A glutamate on a helix near the C-terminus of proteasome subunit alpha from Nanoarchaeales lies at the centre of the site that this nanobody is modelled to cover. All structures and outcomes here are computed predictions, not measurements.

Target: MDIPSMSLGYDRAITIFSPEGRILQVEYARQAVKSGSTAIGFVTKDGVVIIADKRLHGKLIVNKSIEKIFVVDDHVIATFSGFIPDGRVLLDKARTIAQEYKITFGSPIDILSLVKEIGDIKQVYTQYGGIRPFGVSLIFAGIDADGEAKLFVTDPSGLYYQYYAAVIGEGENKISSLLEEKYDKNITIKEAIKLGIDLLKEVLKDNFTFNRIIAGYIELGKKPVLLEGEEVKKLYEES

Starting nanobody: QVQLQESGGGLVQPGGSLRLSCAASGTTIGYQPLGWYRQAPGKERELVASILLGDVLFYAESVEGRFTISRDNVKNTLYLQMNSLKPEDTAMYYCRDKSRRSWGQGTQVTVSS

Structure prediction before any mutation:
Amino acid sequence: MDIPSMSLGYDRAITIFSPEGRILQVEYARQAVKSGSTAIGFVTKDGVVIIADKRLHGKLIVNKSIEKIFVVDDHVIATFSGFIPDGRVLLDKARTIAQEYKITFGSPIDILSLVKEIGDIKQVYTQYGGIRPFGVSLIFAGIDADGEAKLFVTDPSGLYYQYYAAVIGEGENKISSLLEEKYDKNITIKEAIKLGIDLLKEVLKDNFTFNRIIAGYIELGKKPVLLEGEEVKKLYEES
Amino acid sequence: QVQLQESGGGLVQPGGSLRLSCAASGTTIGYQPLGWYRQAPGKERELVASILLGDVLFYAESVEGRFTISRDNVKNTLYLQMNSLKPEDTAMYYCRDKSRRSWGQGTQVTVSS
């Protein structure tokens, strides 16, 4: 049998290539991402936007304590989907990288350099036995010093690309297809919030409610804004 | 860095009015994602009003029609005009920087006869 499987040991304690040229532990990490809550990012003509589902976790948890969109620096917001503890570790690292860069060089880190540092950390975890890959994809959205709005996505392998719009987590294949159809380069933050909510409704169907939704945006020349579900609903209804 | 100072609270009779102010320093308020929150004794802090993208105004249902949020970029101040006050509006009122989750010191509003 030339096809590897979970029972063949390629996926246990060692990050090695299967006969098909895949690292199976990375593939399992990608499955963890696809089971995670959905997040959608946009570059817009007036900034960047992330719209995300933070999921409901029952009535005993304080809903406001559930975080999904994070301020990394004054010019960058981020989110992740997958294994939550891994995402929080990488966001803490991203904040540290951004702060240390600012202290060392006196200016904010460019978004590509930040994303590359995170990608390099993730790539290392695909090369050592006894250490599993990080089970998350991340979206980084921000505005560089030149005024350009940018969006990047990293996957569990440490691979990263720049996007105009992207989705991670549950329903990413369906939403990616719809984004290719509906994304327009002249979209505004307000229009992107409306589109992002409409796309989340396609994934969540009857389970959609605004109290599970969070959004974050950065207008050009302004600081990040994180919105609660009630505020997202207000913006959605006004557009 | 960003410092927020609330003022304008006090004791008022039901049906009365107060105007709360939030003076910001270390930033220009027109670039700050600020909102008003309140916390009554024994309750969680709740969002009362905020100014959103495109100057869209958000109000909690409990205060809509009675409260008005505004800002003055020249004075670098956020306001909350509170009319037709009810005993249920008794709380500590805070302004908050929503980007850094900063809180002000708060200003007490007490509505009683």

Numbering is sequential along each chain, not by an antibody scheme. That glutamate, target Glu231, forms a salt bridge with binder Lys98 and a hydrogen bond with binder Ser50, while the nanobody's Leu47, Leu52 and Phe58 pack around it. Nearby, CDR1 and CDR3 approach the target loop from Lys222 to Pro224.

## Trial 1: Tyr31 and Phe58

Changing Tyr31 to Leu in CDR1 and Phe58 to Leu in CDR2 is predicted to destabilize the complex severely. Tyr31 only grazes target Lys222, whereas Phe58 lies against target Glu230 and Glu231. Losing that broad ring may be the greater cost, but the variant cannot be placed reliably and neither edit is isolated.

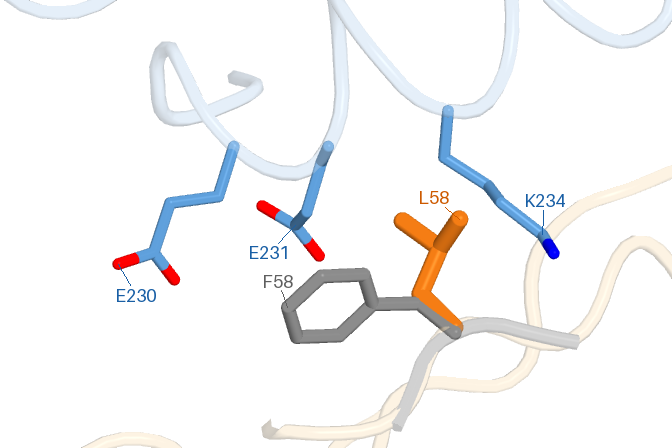
Phe58 to Leu, overlaid on the earlier pose, with the old side chain gray, the new one orange and target Glu230, Glu231 and Lys234 blue. Dashes in these pictures mark polar contacts in a single prediction; the text follows the consensus of the predictions, so the two can differ.

## Trial 2: Leu52 and Leu57

The CDR2 edits Leu52 to Trp and Leu57 to Ala are predicted to be deleterious. Leu52 rests on target Glu231 and Leu235, and Leu57 brushes Lys234. The variant sits differently, with Trp52 against target Val124, Tyr125, Tyr128 and Ile131 and Ala57 without a steady partner. The indole may be too large for the original site.

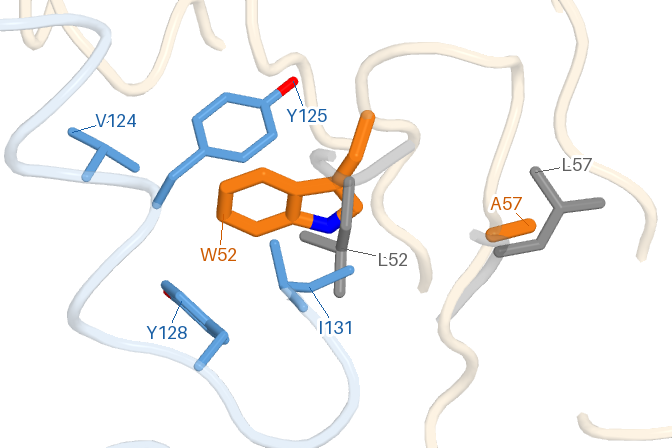
Leu52 to Trp and Leu57 to Ala, with the old binder overlaid on the new pose by target Val124, Tyr125, Tyr128 and Ile131.

## Trial 3: Tyr31

On its own, Tyr31 to Trp is predicted to be neutral. The light touch on target Lys222 disappears, as does the packing of binder Ser99 on target Lys223. The larger ring finds no lasting contact, and the starting design stays.

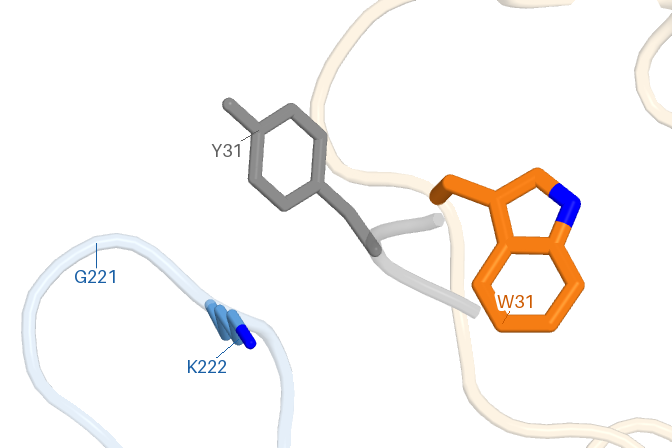
Tyr31 to Trp near target Gly221 and Lys222.

## Trial 4: Tyr31 and Val56

Together, Tyr31 to Gly and Val56 to Ile are predicted to stabilize the complex. Gly31 makes a backbone hydrogen bond to target Lys222. In CDR2, Ile56 keeps valine's contacts with target Lys234, Leu235 and Glu238, perhaps filling the space better with its extra carbon. Either edit could be responsible, and both are carried forward.

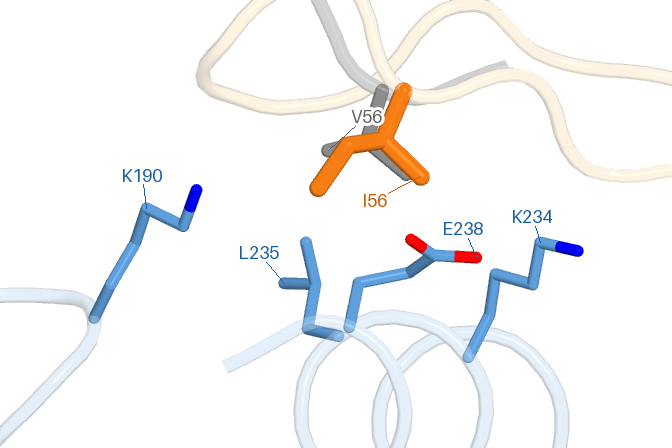
Val56 to Ile with target Lys190, Lys234, Leu235 and Glu238.

## Trial 5: Ile56 and Ser99

Ile56 to Gln, paired with Ser99 to Gln in CDR3, is predicted to be strongly deleterious. In the best design so far, Ile56 lies along the target helix and Ser99 against target Lys223. The variant has no dependable pose, so poorer hydrophobic packing at 56 and excess length at 99 are only possibilities.

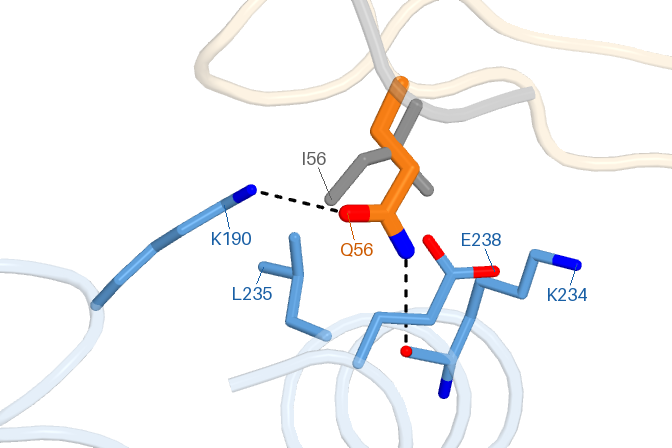
Ile56 to Gln with target Lys190, Lys234, Leu235 and Glu238.

## Trial 6: Gly31 and Leu53

Combining Gly31 to Ala with Leu53 to Met is predicted to be neutral, and neither is kept. Ala31 loses the hydrogen bond to target Lys222, suggesting that this bond is dispensable. In CDR2, Met53 retains leucine's packing on target Ile189, Lys190 and Tyr217, though not Glu219, so another flexible hydrophobic side chain seems acceptable.

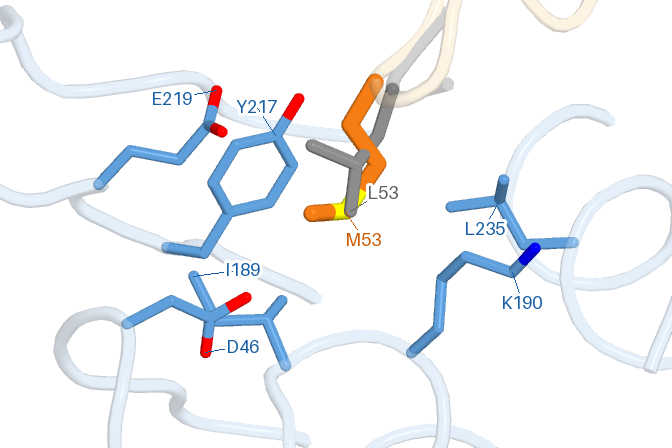
Leu53 to Met among target Ile189, Lys190, Tyr217 and Glu219.

## Trial 7: Phe58 and Ser99

With Phe58 to Lys and Ser99 to Leu, the complex is predicted to be greatly destabilized. Phe58 covers target Glu230, Glu231 and Lys234, and Ser99 meets Lys223, but their replacements cannot be located with confidence. Although lysine looks suited to glutamates, these charged residues also offer carbon stems, which a ring may cover better.

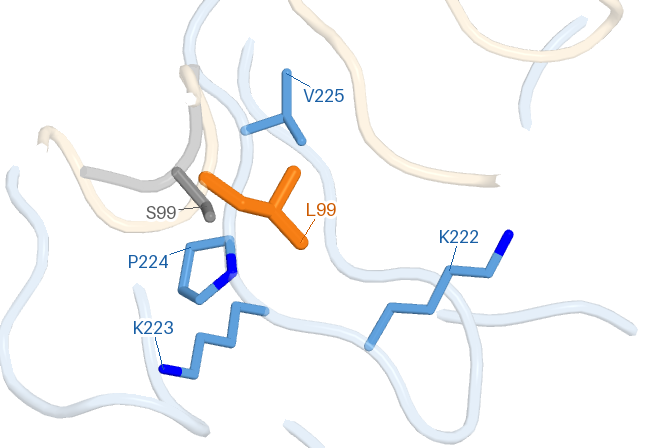
Ser99 to Leu, overlaid on the earlier pose, beside target Lys222 to Val225.

## Trial 8: Phe58 and Arg101

Phe58 to Lys, now with Arg101 to Tyr in CDR3, is predicted to be highly deleterious. Replacing Arg101 removes a positive charge close to target Arg95, yet no convincing pose emerges. Each variant lacking Phe58 has fared badly, which points to the ring, although each carries another edit.

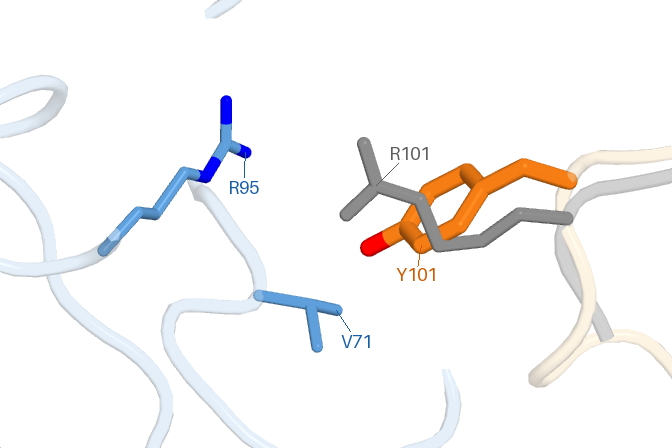
Arg101 to Tyr, overlaid on the earlier pose, near target Val71 and Arg95.

## Trial 9: Leu52 and Ile56

A large destabilization is predicted for Leu52 to Tyr with Ile56 to Phe. The two aliphatic side chains share target Lys234 and Leu235, and a pair of rings may overcrowd that stretch of helix. The variant's placement is too uncertain to confirm this.

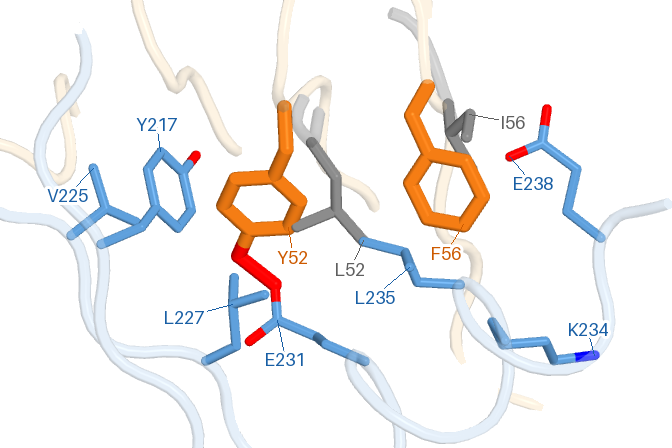
Leu52 to Tyr and Ile56 to Phe with target Glu231, Lys234, Leu235 and Glu238.

## Trial 10: Pro33 and Ser99

Pro33 to Val in CDR1 and Ser99 to Asn are predicted to stabilize the complex greatly. Val33 rests on target Val225, as proline does. Where serine simply leans on target Lys223, Asn99 hydrogen-bonds to its backbone and also contacts Val225. A short amide plausibly suits this loop's accessible backbone.

Elsewhere, binder Leu52 reaches target Leu227 and binder Arg101 forms a salt bridge with target Asp74. Framework residues Arg45 and Leu47 lose their contacts with target Lys64 and Glu228, respectively. Both edits join the best design so far.

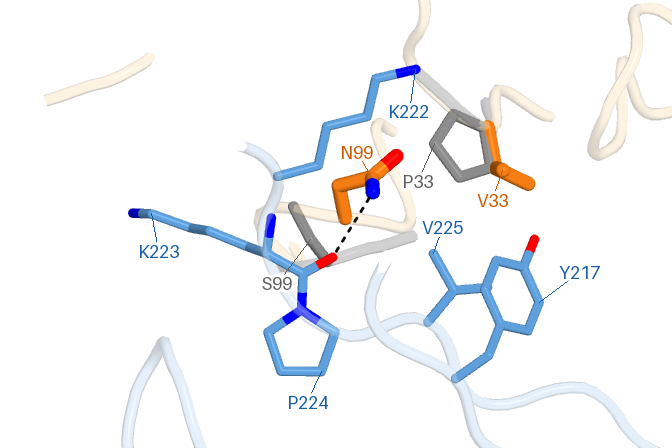
Pro33 to Val and Ser99 to Asn with target Tyr217 and Lys222 to Val225.

## Trial 11: Arg100

The CDR3 edit Arg100 to Asn is predicted to be beneficial and is kept. Arginine hardly touches target Lys223 and shares its positive charge, whereas neutral asparagine hydrogen-bonds to it, probably exchanging repulsion for attraction. Binder Lys98 also gains packing against target Leu227.

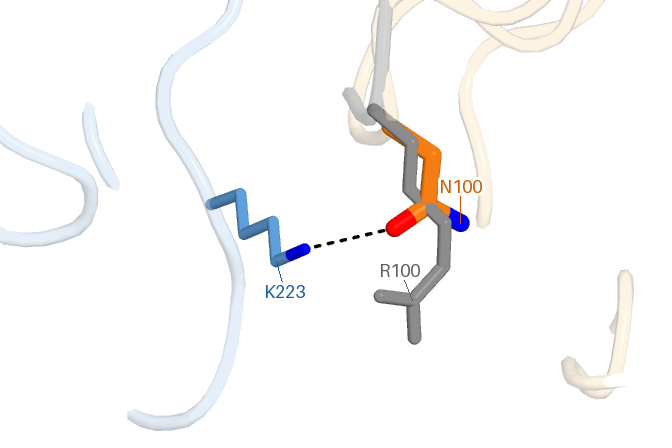
Arg100 to Asn beside target Lys223.

## Trial 12: Lys98

Changing Lys98 to Arg in CDR3 is predicted to leave stability about the same. Both form the salt bridge with target Glu231, which may be what matters here. Arginine trades packing on target Leu227 for a hydrogen bond to the Leu226 backbone, while binder Leu52 loses target Lys234. Lysine stays.

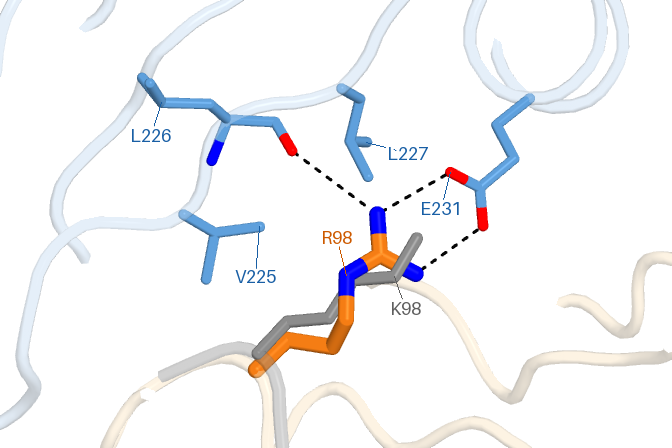
Lys98 to Arg with target Val225, Leu226, Leu227 and Glu231.

## Trial 13: Asn99

Returning Asn99 to Ser is predicted to destabilize the complex sharply. Serine merely skims target Lys223, Pro224 and Val225, apparently too short for the backbone hydrogen bond. A salt bridge between framework Glu44 and target Lys64 also goes. This single edit isolates the value of Asn99, while that of Val33 remains unknown.

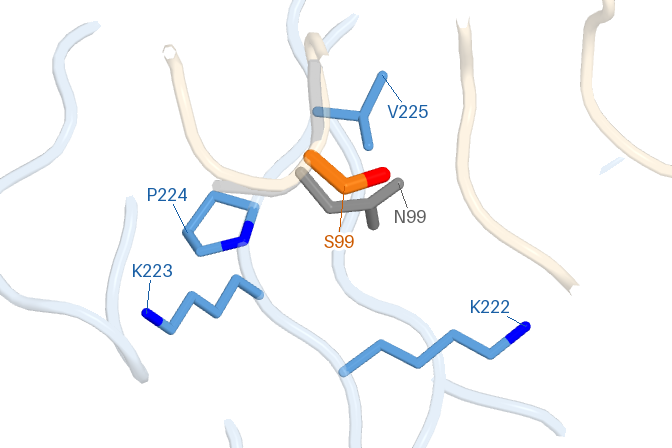
Asn99 to Ser beside target Lys222 to Val225.

## Trial 14: Gly31 and Leu53

The pair Gly31 to Lys and Leu53 to His is predicted to be deleterious. Lys31 preserves the backbone hydrogen bond to target Lys222, but His53 leaves target Ile189 and Lys190 and only brushes Tyr217, Glu219 and Leu235. Among other shifts, packing on target Leu227 is lost. The more polar histidine is the likelier cause, though it is not tested alone.

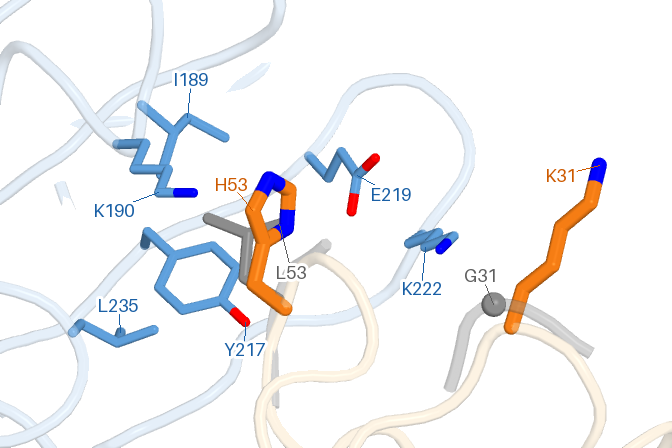
Gly31 to Lys and Leu53 to His with target Ile189, Lys190, Tyr217, Glu219 and Lys222.

## Trial 15: Ser50 and Arg101

Ser50 to Pro in CDR2, together with Arg101 to Ile, is predicted to be severely deleterious. Proline lacks the hydroxyl for bonding to target Glu231 and may distort the binder's backbone, while isoleucine cannot form a salt bridge with target Asp74. No trustworthy pose results, and the two effects cannot be separated.

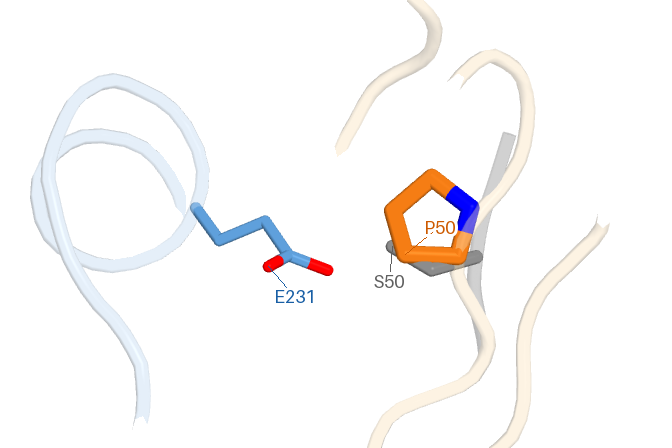
Ser50 to Pro, overlaid on the earlier pose, beside target Glu231.

## Trial 16: Leu53

Leu53 to Glu is predicted to destabilize the complex. Glutamate still lies against target Tyr217 and adds a hydrogen bond to it, but gives up Ile189 and Lys190 and brings negative charge near Glu219. Packing on target Leu227 and the salt bridge to Lys64 also disappear. These costs seem to outweigh the new bond and the contacts gained elsewhere.

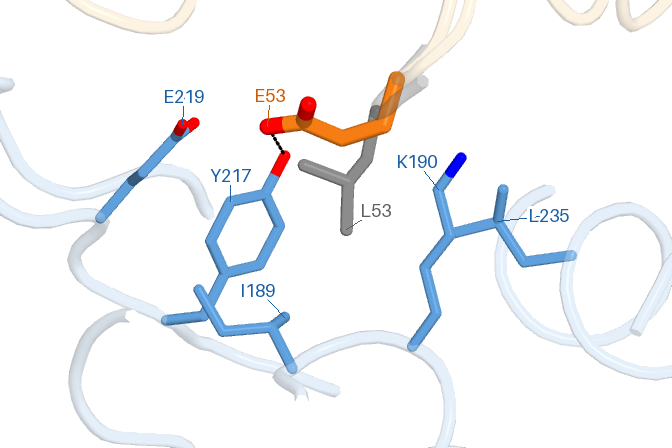
Leu53 to Glu among target Ile189, Lys190, Tyr217, Glu219 and Leu235.

## The resulting design

The overall best is the design from trial 11, predicted to form a far more stable complex than the start. It carries Tyr31 to Gly, Pro33 to Val, Val56 to Ile, Ser99 to Asn and Arg100 to Asn.

Final nanobody: QVQLQESGGGLVQPGGSLRLSCAASGTTIGGQVLGWYRQAPGKERELVASILLGDILFYAESVEGRFTISRDNVKNTLYLQMNSLKPEDTAMYYCRDKNNRSWGQGTQVTVSS

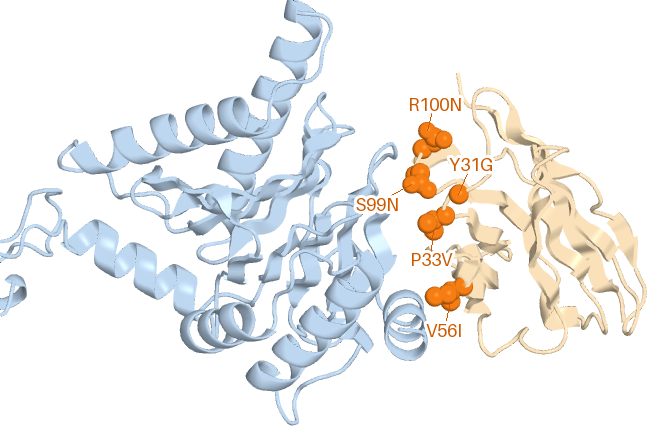
The final complex, with the target pale blue, the binder pale orange and side chains that differ from the start as orange spheres.

The predictions favor a binder that meets target Glu231 with a hydroxyl at position 50 and a positive charge, lysine or arginine, at 98. Along the same helix they favor aliphatic side chains at 52 and 56 and phenylalanine at 58, though the evidence for these, as for 50, comes from paired edits. Binder position 53 suits leucine or methionine against target Ile189, Lys190 and Tyr217.

The clearest preference is for asparagine at binder positions 99 and 100, each hydrogen-bonding to target Lys223, with binder Arg101 alongside pairing with target Asp74. Position 31 appears tolerant. The predictions argue against bulky rings at 52 and 56, polar or acidic residues at 53, losing the ring at 58, and placing a positive charge at 100 beside the target's lysine-bearing loop.